Mutations in a minibinder against an antibiotic biosynthesis monooxygenase

The target is an antibiotic biosynthesis monooxygenase from the Terrabacteria group.

Target sequence: MFSISFIFKPGTYDDEFRRLDAATLAVAESTEGYLGSETWWSDDRTVCNAVYYWADFAHLPDFAQATTHRAAKSAYDRWYGGYQVVVAEVRGAYGDGRLPHLTSPIAKVRRPLAARDG

Starting binder sequence: SEEEAEELLKFMQSKLAYAKSLESLEEQREVAIELFVYILQYKQDFPELAEESKEYDEFFKEYKTFNKEIMTQ

Structure prediction before any mutation:
Amino acid sequence: MFSISFIFKPGTYDDEFRRLDAATLAVAESTEGYLGSETWWSDDRTVCNAVYYWADFAHLPDFAQATTHRAAKSAYDRWYGGYQVVVAEVRGAYGDGRLPHLTSPIAKVRRPLAARDG
Amino acid sequence: SEEEAEELLKFMQSKLAYAKSLESLEEQREVAIELFVYILQYKQDFPELAEESKEYDEFFKEYKTFNKEIMTQ
């Protein structure tokens, strides 16, 4: 399992951005190995983290090809006040089973120690 | 600049050739994953060249073929 995190400060969004963003999600949903995505915001909504999960790496480059074409660099500079992209392999996950997550299929379930005593 | 884009593309081409030269499938996979980060950097920093450059297009097609081959074994 792999994850790609797009961490960014939103800039000025226009109709071109909205079309690209919708096309990006549509391509992800149609790409083999896509498991889903989640979006997290900082409390002040100045930073967004959009995370995409993939079963394997085989088809991930096909997704990347479809998502970056025909945009001028100046358009990207308007849309983002800064960004970081992180590609990670998920080596493990665990939880207490009370929060469903895209990593749940490979997660180890842990019971809280306090719940066992109580 | 076009000079920076040319340098990055040459680096990526060399890295793909290196990955193909490795005997270990696991090592090839590690290099292919690392190389994908540089591909993302190229597309973000030089989007017009990523769309218009025949040399980049041929590189990326070769990379995709290689990556699918090694990831599906």

All structures and effects on binding described here were predicted by computer, and none was measured.

Trial 1. The starting binder received F36I and F60T. Its Phe36, in helix 2, had rested against the target's Phe57, Leu60, Pro61 and Ala64, and its Phe60, in helix 4, against Pro61 and Gln65. The double mutant was predicted to bind more weakly and was set aside. It could not be placed reliably on the target, so its contacts are unknown. Losing both aromatic rings may have removed too much nonpolar surface.

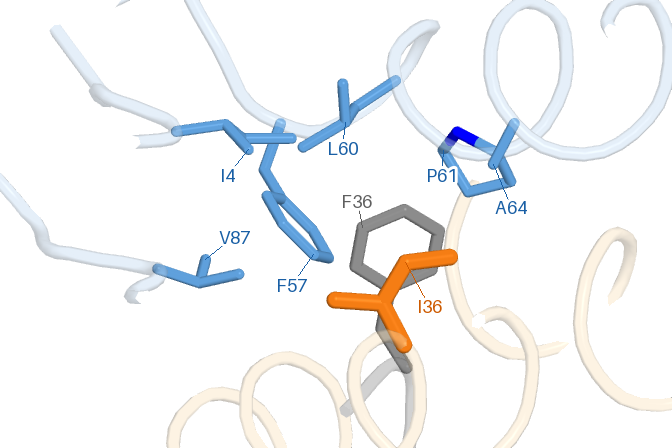
F36I is shown with target Phe57, Leu60, Pro61 and Ala64; in the close-ups the old side chain is gray, the new one orange and the target's residues blue. Dashes in these pictures mark polar contacts in a single prediction; the text follows the consensus of the predictions, so the two can differ.

Trial 2. K43Q and E51L were made in the starting design, whose Lys43 (helix 2) hydrogen-bonded to target Thr68 and whose Glu51 (helix 3) lay against target Arg70. Tighter binding was predicted, and this became the best design so far. Gln43 kept the hydrogen bond and also nestled against Thr68, while Leu51 met target His69. Binder Lys68 gained contact with His59, and binder Pro47 left Tyr76. Uncharged side chains may be easier to bury here, though neither mutation can be credited alone.

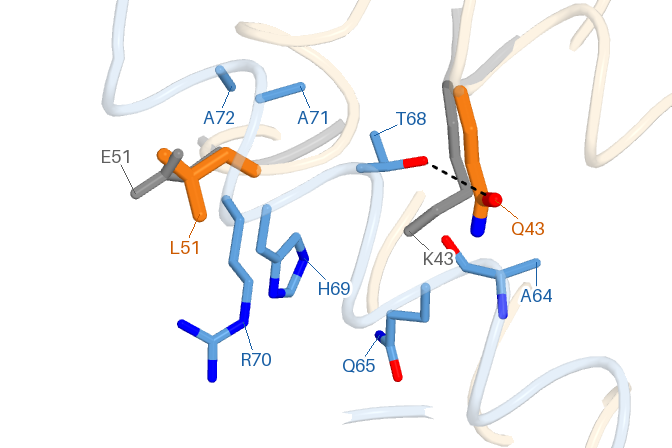
K43Q and E51L are shown with target Thr68, His69 and Arg70.

Trial 3. F36Y was combined with L51I. In the best design so far, Phe36 touched the target's Ile4, Phe57, Leu60, Pro61, Ala64 and Val87, and Leu51 touched His69. Predicted binding weakened, and both mutations were dropped. Ile51 still met His69, but Tyr36 no longer reached Ile4 or Leu60. The added hydroxyl may sit awkwardly in this hydrophobic patch, or the β-branched isoleucine may suit helix 3 less well.

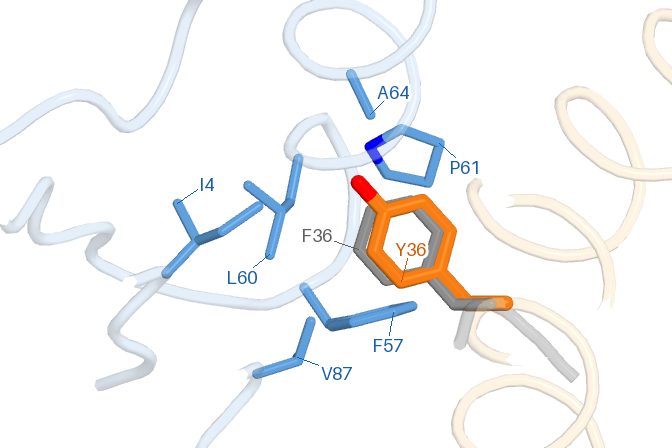
F36Y is shown with target Ile4, Phe57, Leu60 and Val87.

Trial 4. Y63L replaced a helix 4 tyrosine that leaned on target Pro61. The mutant was predicted to bind more weakly and was not kept. Leu63 only grazed Pro61. The binder's Arg29 and Ala32 picked up target Phe57, and Arg29 formed a salt bridge to Glu89, but Phe36 lost Phe57 and Ala64, and Lys64 lost its hydrogen bond to Gln65. Aromatic rings stack well on proline, which may explain why leucine was a poor substitute.

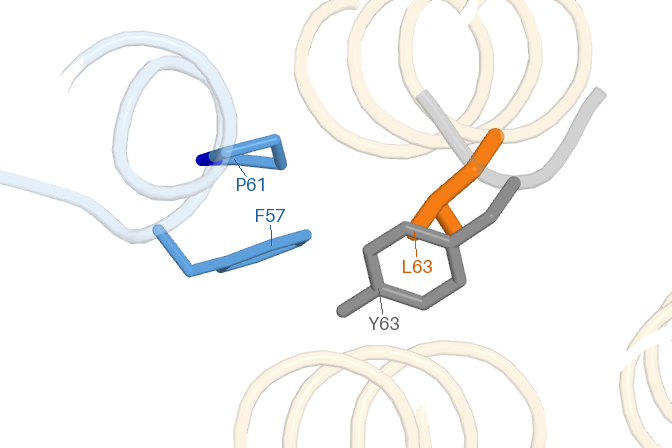
Y63L is shown with target Phe57 and Pro61.

Trial 5. F36A removed the ring from the target's hydrophobic patch, and T72I changed a helix 4 residue that only brushed target Ala58. Together they gave weaker predicted binding and were discarded. Ala36 retained only Pro61, and Ile72 made no lasting contact. The binder shifted, with Arg29 and Ala32 meeting the target while Leu51, Phe60 and Tyr63 lost His69, Gln65 and Pro61, respectively. The space left by Phe36 is the likelier cause, although it was not tested separately.

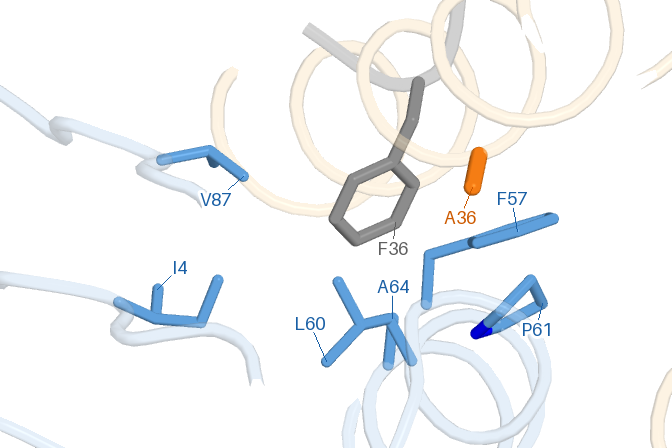
F36A is shown with target Ile4, Phe57, Leu60, Pro61, Ala64 and Val87.

Trial 6. F36Y was paired with F60M, changing the binder's ring in the hydrophobic patch and the one against target Pro61 and Gln65. Predicted binding was about the same, so the best design so far stood. Tyr36 missed Ile4 but held Leu60 this time, and Met60 touched only Gln65. New contacts appeared from binder Gln43 to the Ala64 backbone, Pro47 to Tyr76 and Lys64 to Pro61, perhaps offsetting the losses. Tyrosine at position 36 thus seemed tolerable in some settings.

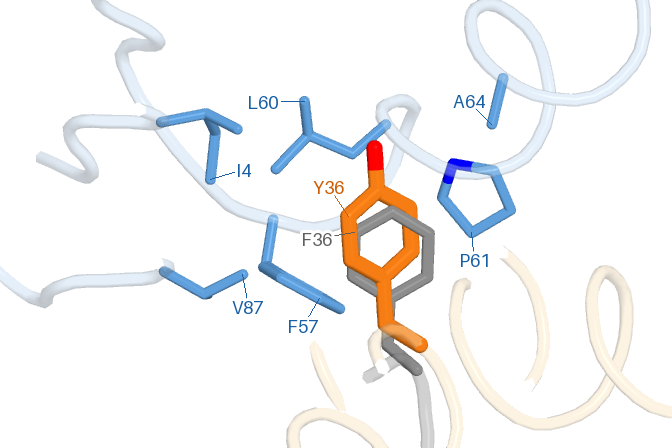
F36Y is shown with target Phe57, Leu60, Pro61 and Ala64.

Trial 7. A50E lengthened a helix 3 residue that had only slight contact with target Thr68 and His69. The prediction was essentially unchanged, and the alanine stayed. Glu50 lay against His69 and hydrogen-bonded to it, but that bond may only have repaid the cost of drawing a carboxylate out of water.

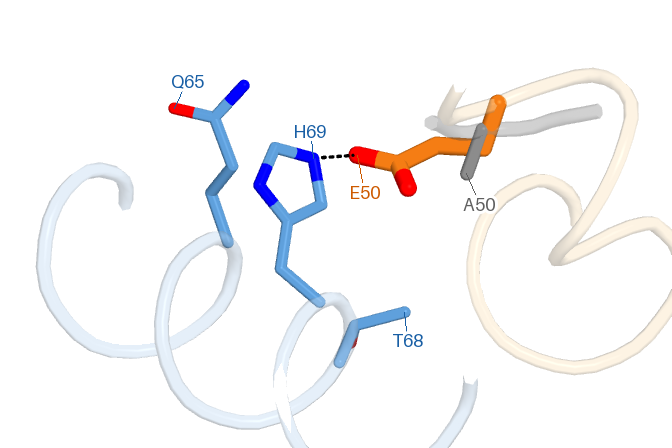
A50E is shown with target Gln65, Thr68 and His69.

Trial 8. I33P and D45S both fell in helix 2, where Ile33 touched target Phe2 and Phe57 and Asp45 hydrogen-bonded to target Tyr83. This variant was predicted to bind more weakly and went no further. Pro33 kept only Phe57 and Ser45 hardly reached Tyr83, although binder Leu51 gained Lys73. Either loss could have mattered, and proline, lacking an amide hydrogen, may also have strained the helix.

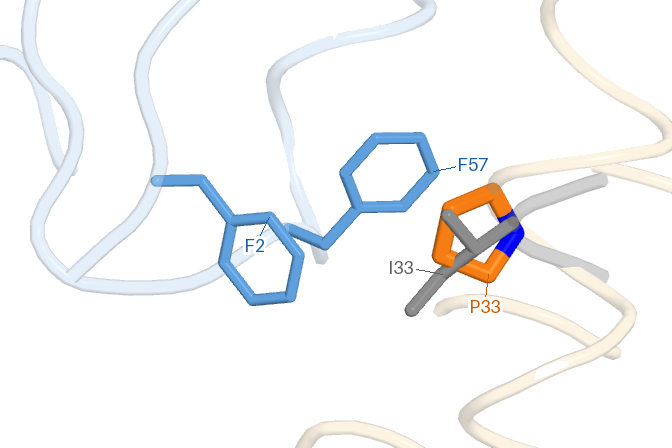
I33P is shown with target Phe2 and Phe57.

Trial 9. I33W put a much larger side chain in place of the isoleucine against target Phe2 and Phe57. The model predicted weaker binding, so Ile33 remained. Trp33 kept both partners and added Val87, and new hydrogen bonds linked binder Gln43 and Tyr56 to Gln65 and the Ala50 backbone to His69. However, Phe36 lost Ala64, and Lys64 lost its bond to Gln65. The bulky indole may have disturbed the fit of its neighbors.

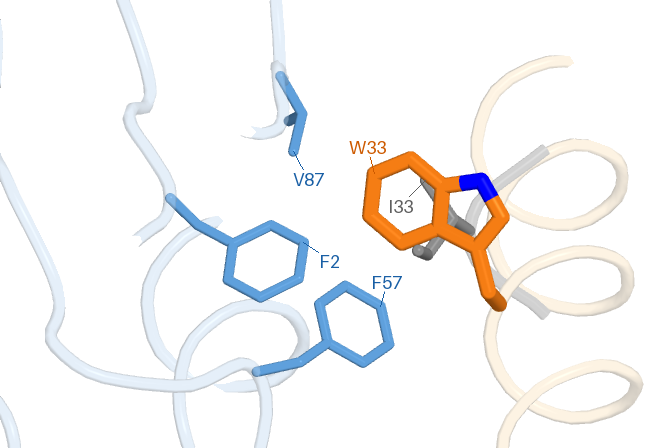
I33W is shown with target Phe2, Phe57 and Val87.

Trial 10. A32P, in helix 2, and T72S, in helix 4, altered residues that merely skimmed target Phe57 and Ala58, respectively. The pair was predicted to bind more weakly and was rejected. Pro32 still skimmed Phe57, and Ser72 had no stable partner. Such small changes in contact explain little; proline may have distorted the helix carrying Ile33 and Phe36.

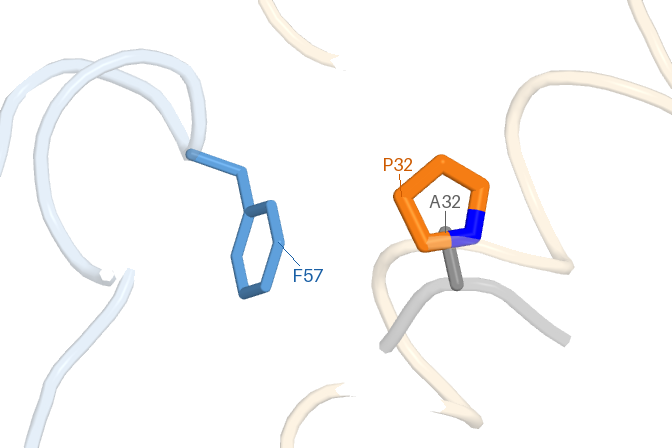
A32P is shown with target Phe57.

Trial 11. Q43R replaced the binder glutamine that touched and hydrogen-bonded to target Thr68. Predicted binding was weaker, and the glutamine was retained. Arg43 preserved those interactions and also reached Gln65, bonding to its backbone, so the contacts do not account for the result. A long, positively charged side chain may be costly to bury here, which would also fit the earlier replacement of Lys43.

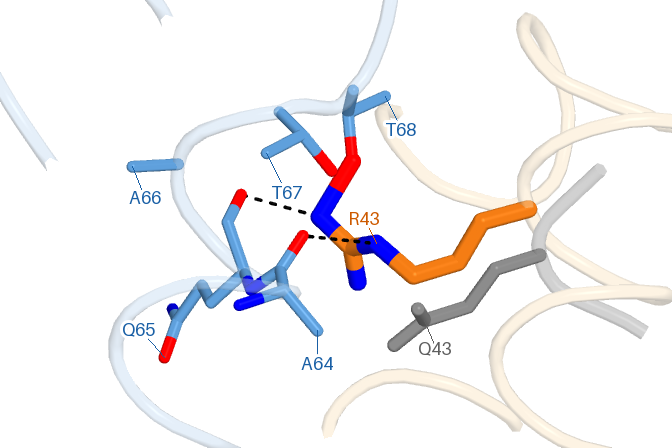
Q43R is shown with target Gln65 and Thr68.

Trial 12. K64M removed a helix 4 lysine that formed a salt bridge with target Asp62 and a hydrogen bond with Gln65. The mutant was predicted to bind more tightly and became the best design so far. Met64 settled against Pro61 and Asp62. Binder Gln43 now touched and hydrogen-bonded to Gln65, and the Ala50 backbone bonded to His69. Covering Pro61 with a flexible nonpolar chain was probably worth more than the salt bridge, since water competes strongly for charged groups at a protein surface.

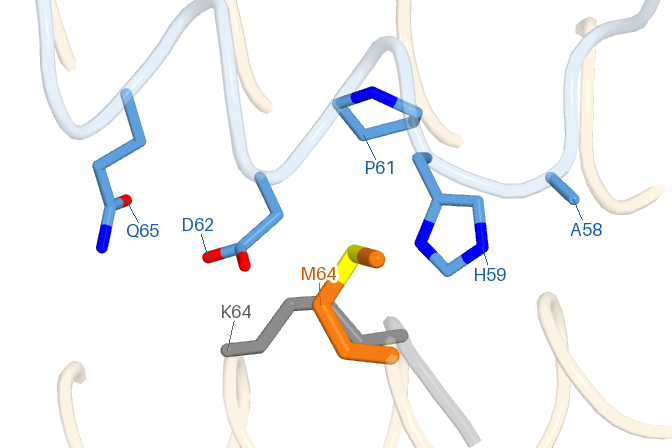
K64M is shown with target Pro61, Asp62 and Gln65.

Trial 13. Q44F changed a helix 2 glutamine that, in the best design so far, made only glancing contact with target Gln84. Predicted binding became far tighter, and the mutation was carried forward. Phe44 fitted against the target's Thr68, Trp79, Tyr83 and Val85, and binder Gln43 gained close contact with Thr68. The ring probably filled an aromatic, largely hydrophobic site that glutamine had left unused, giving helix 2 another anchor besides Phe36.

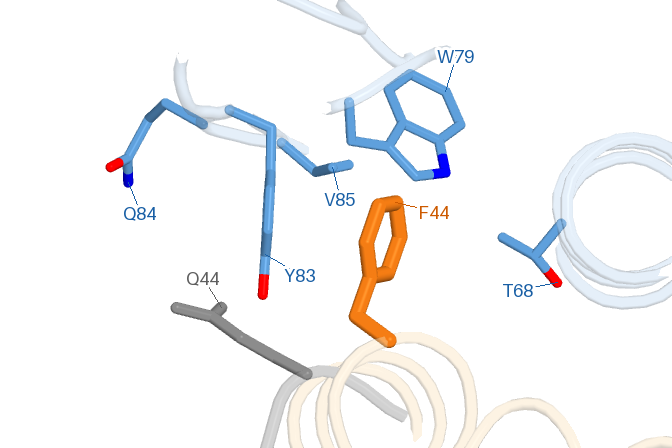
Q44F is shown with target Thr68, Trp79, Tyr83 and Val85.

Trial 14. F60T and N67D were introduced together in helix 4. Phe60 had touched target Pro61 and Gln65, while Asn67 lay against Phe57 and hydrogen-bonded to the backbone of Phe57 and Ala58. The variant was predicted to bind far more weakly and was abandoned. Thr60 kept only Gln65, and Asp67 touched Phe57 without the hydrogen bonds. Binder Leu40, Ala50 and Leu51 also lost their links to Val85, His69 and Ala72, respectively. Aspartate cannot donate hydrogen bonds to backbone carbonyls as asparagine can, which offers one explanation, but the missing ring may have contributed too.

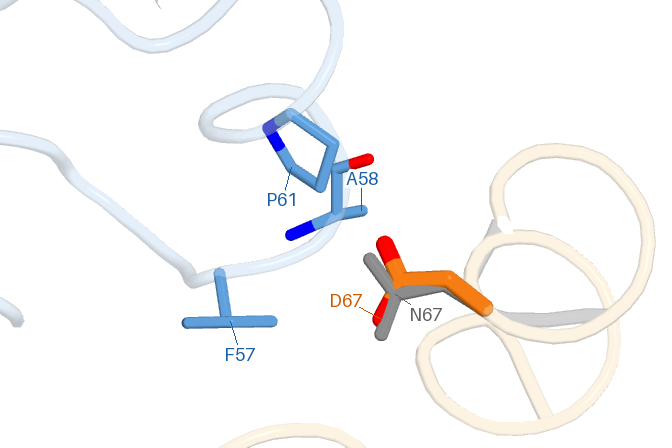
N67D is shown with target Phe57, Ala58 and Pro61.

Trial 15. I33V trimmed one carbon from the binder residue facing target Phe2 and Phe57. Predicted binding hardly moved, and Ile33 was left in place. Val33 reached both rings, suggesting that a modest branched side chain suffices there.

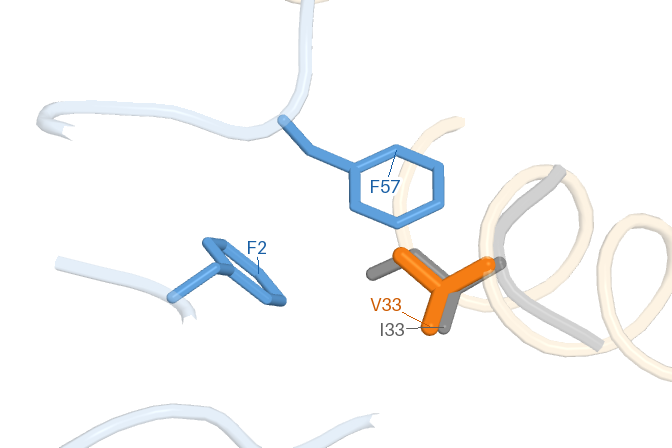
I33V is shown with target Phe2 and Phe57.

Trial 16. F36Y added a hydroxyl to the binder's ring in the hydrophobic patch, while Y63F took one from its ring against target Pro61. The combination was predicted to bind more weakly and was not adopted. Phe63 kept Pro61, but Tyr36 lost Ile4 and Ala64, and binder Gln43 lost its hydrogen bond to Thr68. Tyr36 missed Ile4 in every variant that carried it, hinting at a poorer fit, although it was never tested alone.

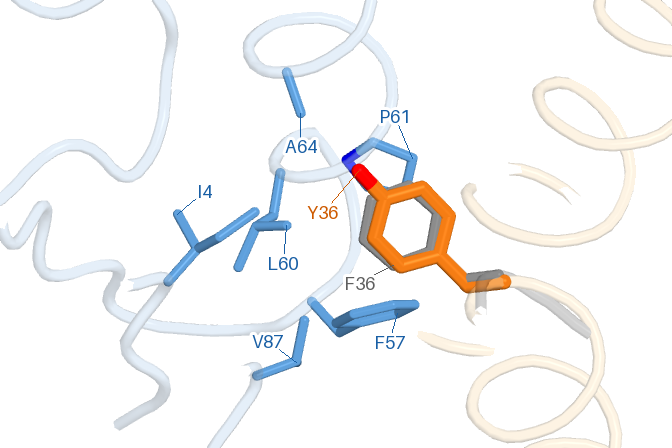
F36Y is shown with target Ile4, Phe57, Ala64 and Val87.

The best design overall came from trial 13 and carried K43Q, Q44F, E51L and K64M. It was predicted to bind far more tightly than the starting design, with a confidently modelled interface.

Final binder sequence: SEEEAEELLKFMQSKLAYAKSLESLEEQREVAIELFVYILQYQFDFPELALESKEYDEFFKEYMTFNKEIMTQ

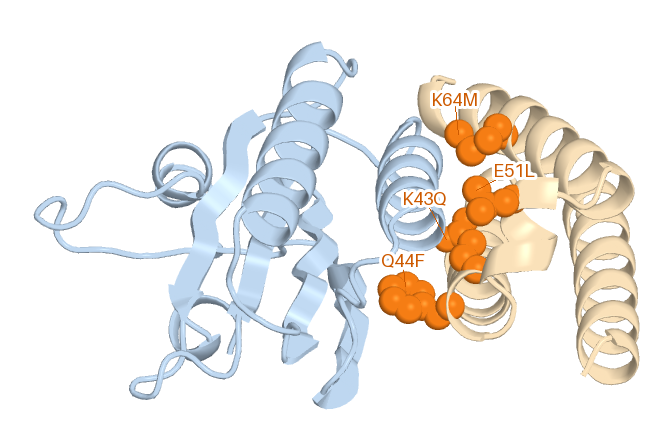
The final complex is shown with the target in pale blue, the binder in pale orange and the side chains that differ from the start as orange spheres.

Against this target, the predictions favor a binder anchored by two phenylalanines on helix 2: Phe36 in the patch formed by the target's Ile4, Phe57, Leu60, Pro61, Ala64 and Val87, and Phe44 against Thr68, Trp79, Tyr83 and Val85. Binder position 33 suits isoleucine or valine against Phe2 and Phe57. Target Pro61 is best covered by an aromatic residue at position 63 and methionine at 64, with phenylalanine, or possibly methionine, at 60. Neutral amides suit the polar sites, with Gln43 bonding to target Gln65 and Thr68, and Asn67 to the backbone of Phe57 and Ala58. Leu51, introduced alongside Gln43, lies against the target's His69, Ala72 and Lys73.

The predictions argue against tryptophan at binder position 33, arginine at 43 and leucine at 63. On the less certain evidence of paired mutations, they also disfavor smaller side chains at 36, threonine at 60, aspartate at 67 and proline within helix 2. Extra polar contacts did not by themselves tighten predicted binding, whereas well-fitted nonpolar side chains did.